# Side-chain replacements in a minibinder against a CopG domain protein

The target is a ribbon-helix-helix CopG domain-containing protein from Desulfovibrionaceae.

Target sequence: MPPKREKQLQFRVSEDESQQFRDAADLMDMGVSDCLRKAAKLGIAQMLSCPELRSLELEYVPGTKENQ

Starting binder sequence: GEKEKIERQIPIGKNIIEIEIFIIGDPDDEPHEIEIYIYAPPGGDPIGKFNLRMPRLSKEEIDRVKEIIKKTNIKDVIFLLIFLLILNKILN

The predicted pose of the binder on its target:
Amino acid sequence: MPPKREKQLQFRVSEDESQQFRDAADLMDMGVSDCLRKAAKLGIAQMLSCPELRSLELEYVPGTKENQ
Amino acid sequence: GEKEKIERQIPIGKNIIEIEIFIIGDPDDEPHEIEIYIYAPPGGDPIGKFNLRMPRLSKEEIDRVKEIIKKTNIKDVIFLLIFLLILNKILN
Repeated sequence: MPPKREKQLQFRVSEDESQQFRDAADLMDMGVSDCLRKAAKLGIAQMLSCPELRSLELEYVPGTKENQ
Repeated sequence: GEKEKIERQIPIGKNIIEIEIFIIGDPDDEPHEIEIYIYAPPGGDPIGKFNLRMPRLSKEEIDRVKEIIKKTNIKDVIFLLIFLLILNKILN
């Protein structure tokens, strides 16, 4: 049985960000909250072991909708 | 310049995901870049592309990032990319 999740964290996002998070969750076949929580847990662990990850310049380019 | 390619396919729930990772750059001469293409399903156009640039990292730091990408389970690499996307949105 996993640990109880009794606390809630909230943050605001744009519509584009919300859609990106939902798309990522769909890719991982998860609910959005579960996906973001797992990404955060793994990402924080990695950043603690390799702080250089914060200094990466990241760009994400979604696939084109015109080619769908 | 030097170019390494890592290609993996993994099942994630009901999806089959292909990830292609290109590690680009000469350690001595140019900023390194990592390009990551995501396919779901494999064989079509990519659903997205991540560009990771490392203009402010030392050679040693760049090597550590490369090793993390190479050694980390591909499913966990995808979660790391999702986290970095989230972090980039918050910080920028």

All structures and binding effects described here are computed, and none has been measured.

## I68F

Carrying I68F, the binder is predicted to bind more strongly than the starting design. In the binder's first helix, Ile68 rests against target Cys50, whereas Phe68 also reaches Gln46 and Leu53. Nearby, binder Asp76 gains a backbone hydrogen bond to target Gln46, and binder Leu80 meets target Leu53. The larger ring appears to fill this helical surface more completely. This mutant becomes the parent.

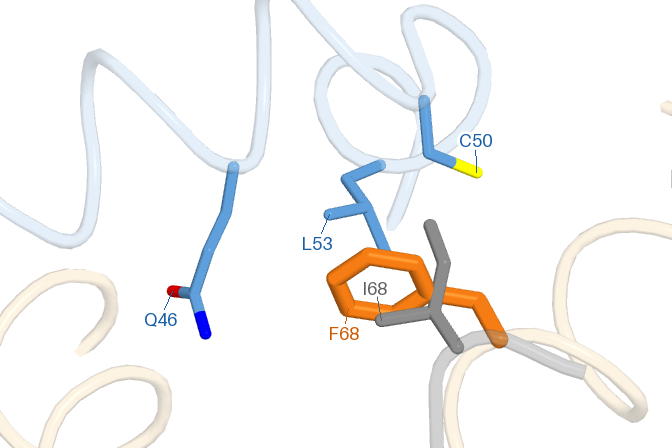
I68F beside target Gln46, Cys50 and Leu53, with the old side chain gray, the new one orange and target residues blue. In every panel, a dashed line is a polar contact in that particular model; the discussion ignores those that don't recur across predictions.

## N15V, F50Y and R53M

The predicted outcome for N15V, F50Y and R53M, relative to the parent, is a loss. On the binder's fourth strand, Tyr50 still contacts target Leu58 and Tyr60, and Met53 keeps the backbone pairing with Glu57. On the second strand, Val15 cannot make the hydrogen bonds from Asn15 to the backbone of target Asp26 and Leu27, and binder Lys14 releases target Asp29. These polar losses are a plausible cause, although no replacement is isolated.

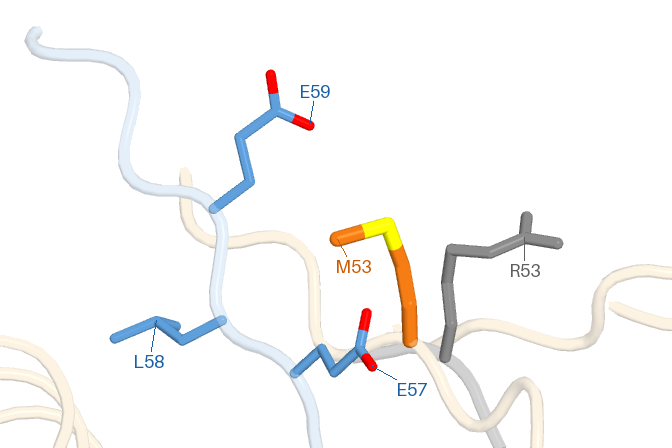
R53M beside target Glu57, Leu58 and Glu59.

## G13R, I17Y and F79L

Introducing G13R, I17Y and F79L into the parent sharply decreases its predicted affinity. Binder loop residue Arg13 forms a salt bridge with target Asp29, but its neighbors Ile12 and Lys14 lose target Met28 and Asp29, respectively. Binder Tyr17, on the second strand, retains target Leu27, while Leu79, in the second helix, no longer reaches target Met30. The new charge pair seems not to compensate for these losses.

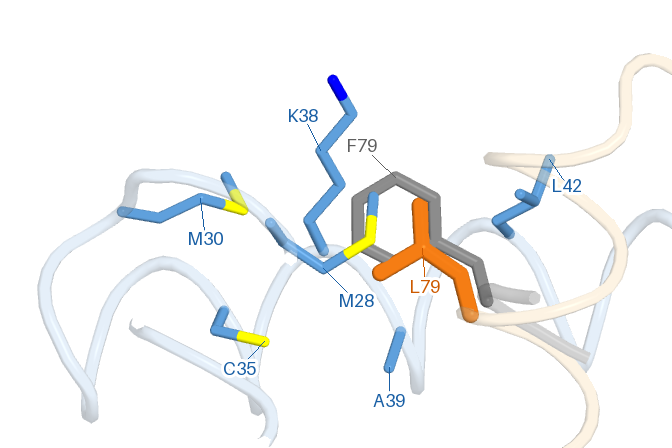
F79L among target Met28, Met30, Cys35, Lys38, Ala39 and Leu42.

## K3I, K49R and F79Y

Modelled binding after K3I, K49R and F79Y is better than that of the parent. Binder position 3, on the first strand, has no lasting target contact as either residue. Binder Arg49 keeps the fourth strand's backbone pairing with target Val61 and now also packs against it. Binder Tyr79, like phenylalanine, lies among target Met28, Met30, Lys38, Ala39 and Leu42, a largely nonpolar patch suited to a ring. The gain cannot be assigned to one replacement, and all three pass into the parent.

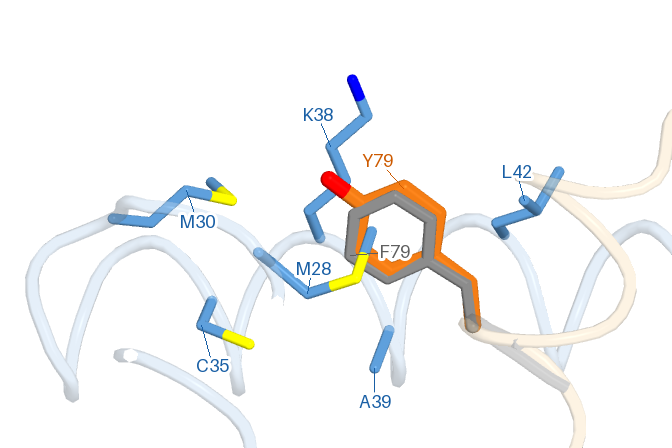
F79Y among target Met28, Met30, Cys35, Lys38, Ala39 and Leu42.

## K89P

With K89P applied, predicted binding is enhanced over the parent. Lys89, in the loop after the binder's second helix, leans on target Glu17, whereas Pro89 has no persistent partner. The contacts do not explain the gain, though proline may help by stiffening the loop. The replacement is carried forward.

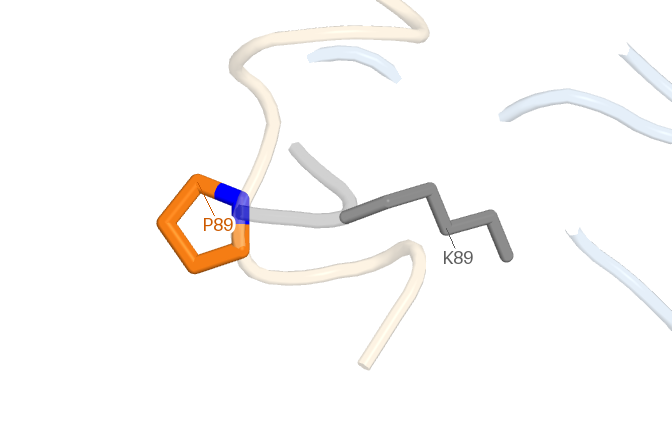
K89P, with the earlier binder superposed on the new pose and no target residue near enough to draw.

## N51G

Swap in N51G and the mutant is expected to bind much like the parent. This fourth-strand position pairs with target Glu59 through its backbone, which glycine also does, so the side chain appears dispensable. Binder His32 and Arg53 gain polar contacts with target Glu59 and Glu57, respectively, without net benefit. The parent keeps Asn51.

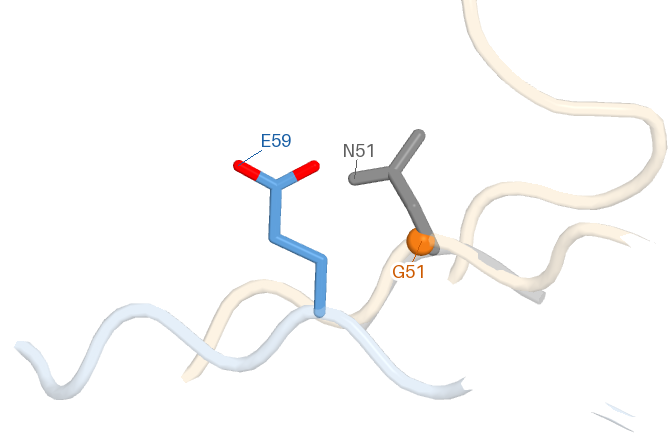
N51G beside target Glu59.

## F50M

Carrying F50M, the mutant is predicted to be a weaker binder than the parent. Methionine on the fourth strand touches target Leu58 and Tyr60, as phenylalanine does. However, binder Ile47 loses target Leu27, binder Leu52 loses target Leu56, and the salt bridge from binder Arg56 to target Glu57 opens. The cost may lie in these disturbed surroundings.

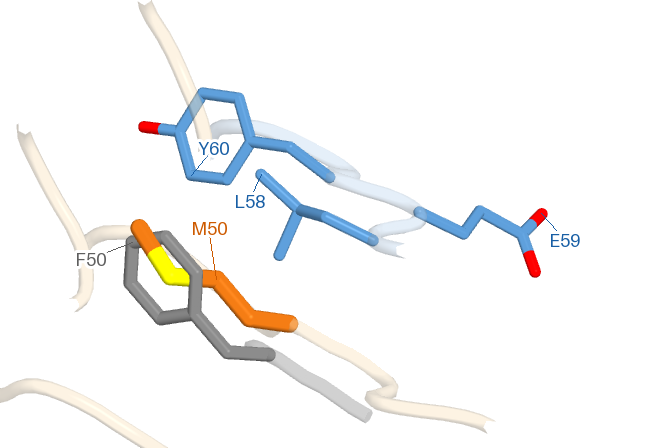
F50M beside target Leu58, Glu59 and Tyr60.

## F68G, K75S and L91H

The computed outcome for F68G, K75S and L91H is a large loss against the parent, with no reliable placement on the target. In the parent, Phe68 covers target Gln46, Cys50 and Leu53, second-helix Lys75 contacts target Met28, and loop residue Leu91 only grazes target Glu17. Glycine removes the ring and tends to destabilize helices, making it a likely contributor, but the effects cannot be separated.

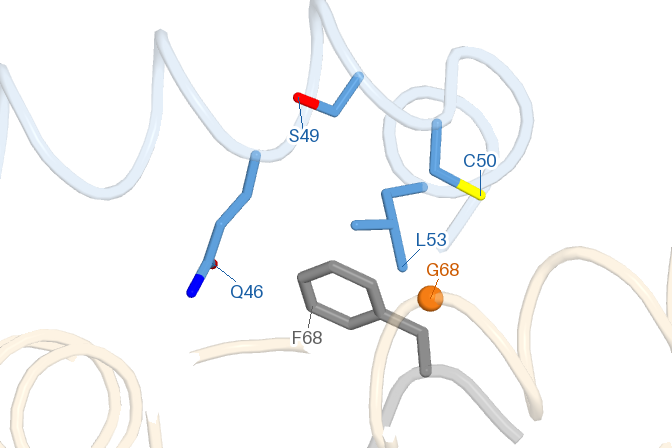
F68G with target Gln46, Ser49, Cys50 and Leu53.

## Y37R, P46K and L57T

Introducing Y37R, P46K and L57T greatly lowers predicted affinity relative to the parent. On the binder's third strand, Arg37 gives up a marginal contact with target Glu66. In the binder's loops, Lys46 remains peripheral near target Gly63 and Thr64, and Thr57 only brushes target Ser55, where leucine packs. Binder Arg56 also loses its salt bridge to target Glu57. These modest changes do not fully explain so large a loss.

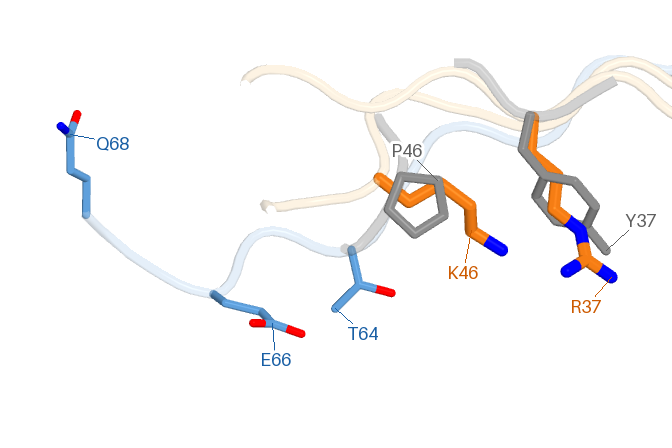
P46K and Y37R near target Thr64, Glu66 and Gln68.

## I86Q

Predicted binding after I86Q is worse than that of the parent. Ile86, in the binder's second helix, sits against target Phe21 and Leu36. Glutamine keeps both contacts and adds a hydrogen bond to the Leu36 backbone. That bond probably fails to repay the cost of moving an amide from water into a hydrophobic site.

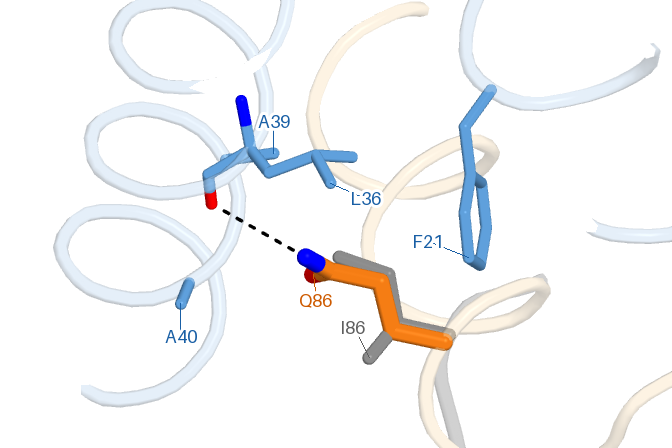
I86Q among target Phe21, Leu36, Ala39 and Ala40.

## M54K

With M54K applied, modelled binding is much reduced from the parent's. Met54, in the loop after the binder's fourth strand, contacts target Leu56, whereas lysine lies against Ser55 and the binder shifts. Binder Arg49 and Asn51 now pair with target Glu59 and Glu57, two residues from their former partners, and binder Ile47 loses its backbone bond to target Gly63. A nonpolar anchor here may hold the strands in register.

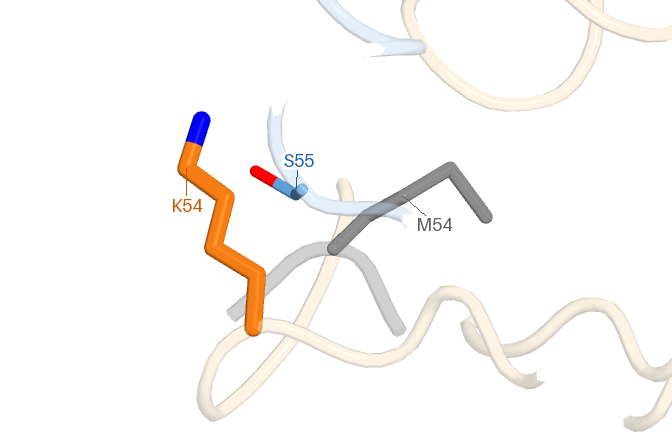
M54K beside target Ser55, with the earlier binder superposed on the new pose.

## K75D, F83H and L91H

Swap in K75D, F83H and L91H and the binder is predicted to be far weaker than the parent, with no dependable bound arrangement. In the parent's second helix, Phe83 lies on target Ala39, Ala40, Gly43, Ile44 and Met47, a nonpolar surface likely to suit histidine poorly. Aspartate also lacks the long chain that binder Lys75 lays against target Met28. Either could matter, as could the peripheral L91H, which occurs in both mutants that cannot be placed.

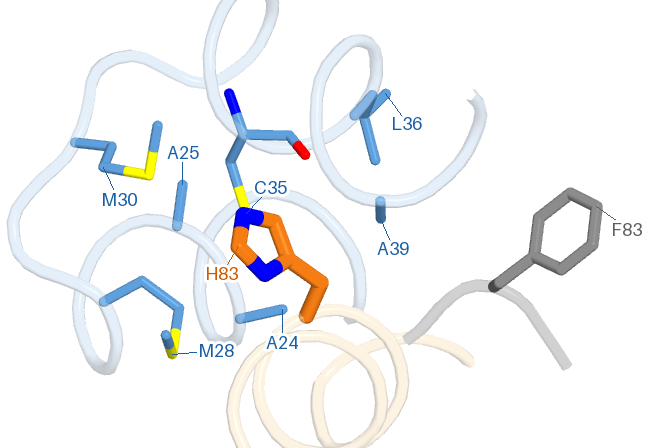
F83H superposed on the parent's pose, with target Ala24, Ala25, Met28, Met30, Cys35, Leu36 and Ala39.

## I12S

Carrying I12S, the binder is expected to bind more weakly than the parent. On the binder's first strand, packing against target Met28 gives way to hydrogen bonds with the backbone of target Leu27 and Met28. Binder Lys14 also loses its backbone bond to target Asp29. Polar bonds seem a poor substitute for nonpolar cover of the methionine.

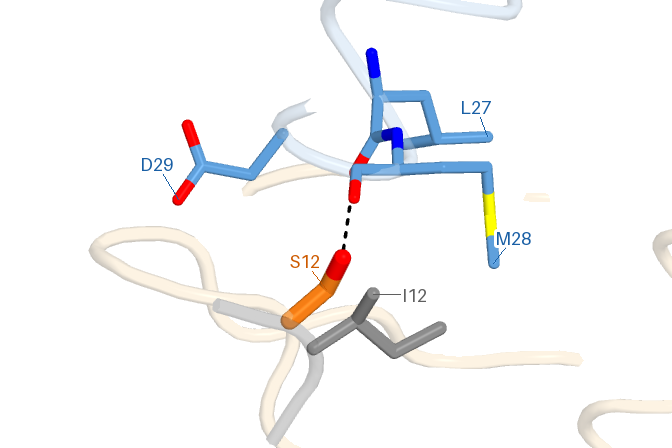
I12S beside target Leu27, Met28 and Asp29.

## F68M

The modelled outcome for F68M, compared with the parent, is a loss. Binder Met68 retains target Cys50 and Leu53 but not Gln46, and its helix neighbors Arg64 and Val65 stop packing against target Glu52. Since isoleucine also falls short, this site appears to favor the breadth of a ring over hydrophobicity alone.

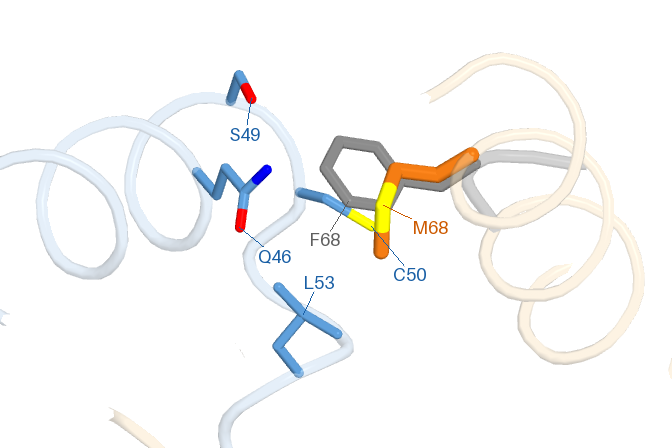
F68M beside target Gln46, Ser49, Cys50 and Leu53.

## P55Y, E61W and L85I

Introducing P55Y, E61W and L85I into the parent decreases its computed affinity. Binder loop residue Tyr55 only skims target Glu57, against which proline packs. In the binder's first helix, Trp61 leaves target Glu52 for Leu56, and in the second, Ile85 keeps target Tyr60 but trades Leu58 for Phe21. Binder Phe50 also loses target Leu58, so poorer cover of that leucine may contribute, though no single replacement can be blamed.

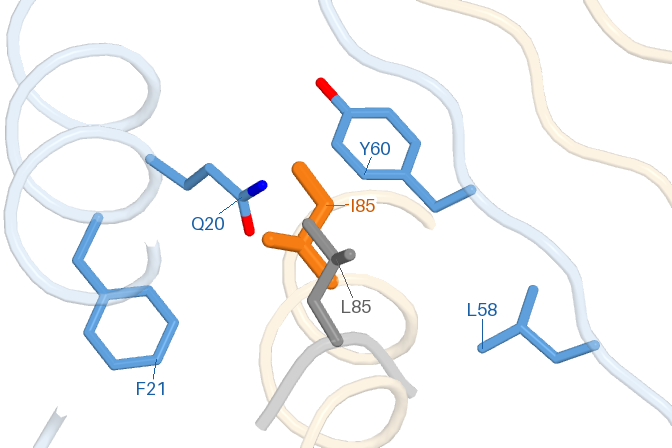
L85I among target Gln20, Phe21, Leu58 and Tyr60.

## F50S

Expected binding after F50S is on par with that of the parent. Serine scarcely reaches target Leu58 and Tyr60, while binder Leu84 picks up target Leu56. The ring is therefore apparently dispensable. Direct contacts do not explain why serine is tolerated when methionine, which preserves them, is not. The parent keeps Phe50.

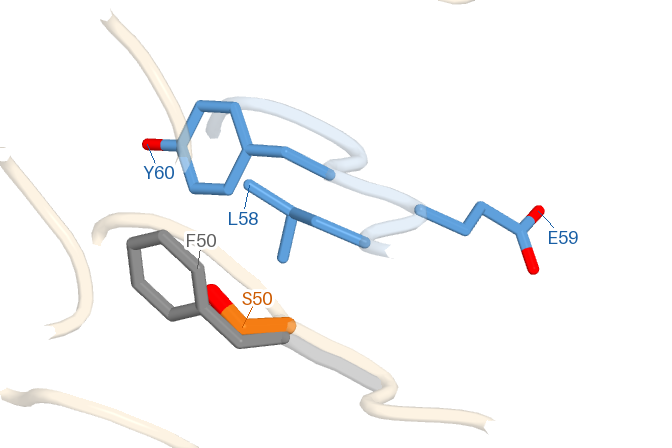
F50S beside target Leu58, Glu59 and Tyr60.

## E61Q

With E61Q applied, computed binding is maintained at the parent's level. Glutamine in the binder's first helix still contacts target Glu52 and removes a close pairing of negative charges. That repulsion may cost little, perhaps because binder Arg64 forms a salt bridge with the same glutamate. The replacement is not carried forward.

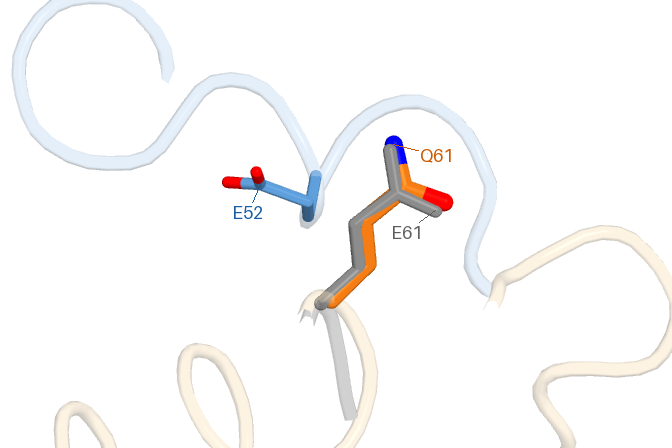
E61Q beside target Glu52.

## K3I, K49R, I68F, F79Y and K89P together

The best design combines these five replacements and is predicted to bind far better than the starting design, with a confidently modelled interface.

Final binder sequence: GEIEKIERQIPIGKNIIEIEIFIIGDPDDEPHEIEIYIYAPPGGDPIGRFNLRMPRLSKEEIDRVKEFIKKTNIKDVIYLLIFLLILNPILN

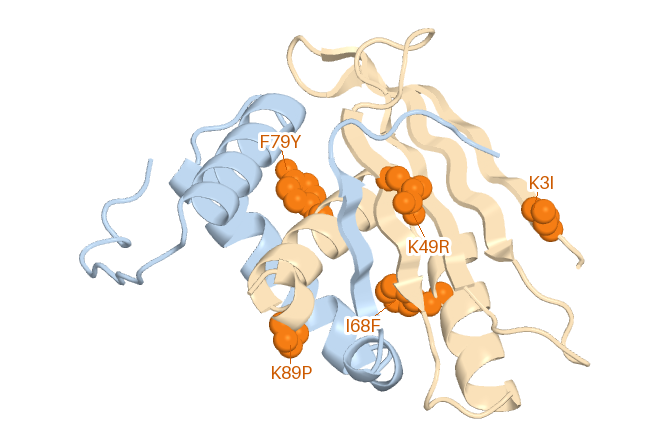
The final complex, with the target pale blue, the binder pale orange and side chains that differ from the start as orange spheres.

The predictions favor a binder that combines strand pairing with nonpolar packing. Binder positions 47, 49, 51 and 53 pair with the target backbone from Gly63 to Glu57, apparently kept in register by binder Met54. Side chains along this strand have some latitude, since serine at 50 and glycine at 51 are each tolerated, although methionine at 50 is not.

On the binder's helices, the predictions favor phenylalanine at 68 and a hydrophobic residue at 86. Less directly, mutants with several replacements support a large aromatic at 79 and phenylalanine at 83. Around target Asp26 to Asp29, the preferred binder has a nonpolar residue at 12 and probably a hydrogen-bonding asparagine at 15. The changes to avoid are removing the ring at 68 and placing polar or charged side chains at 12, 54 or 86, even when new hydrogen bonds result.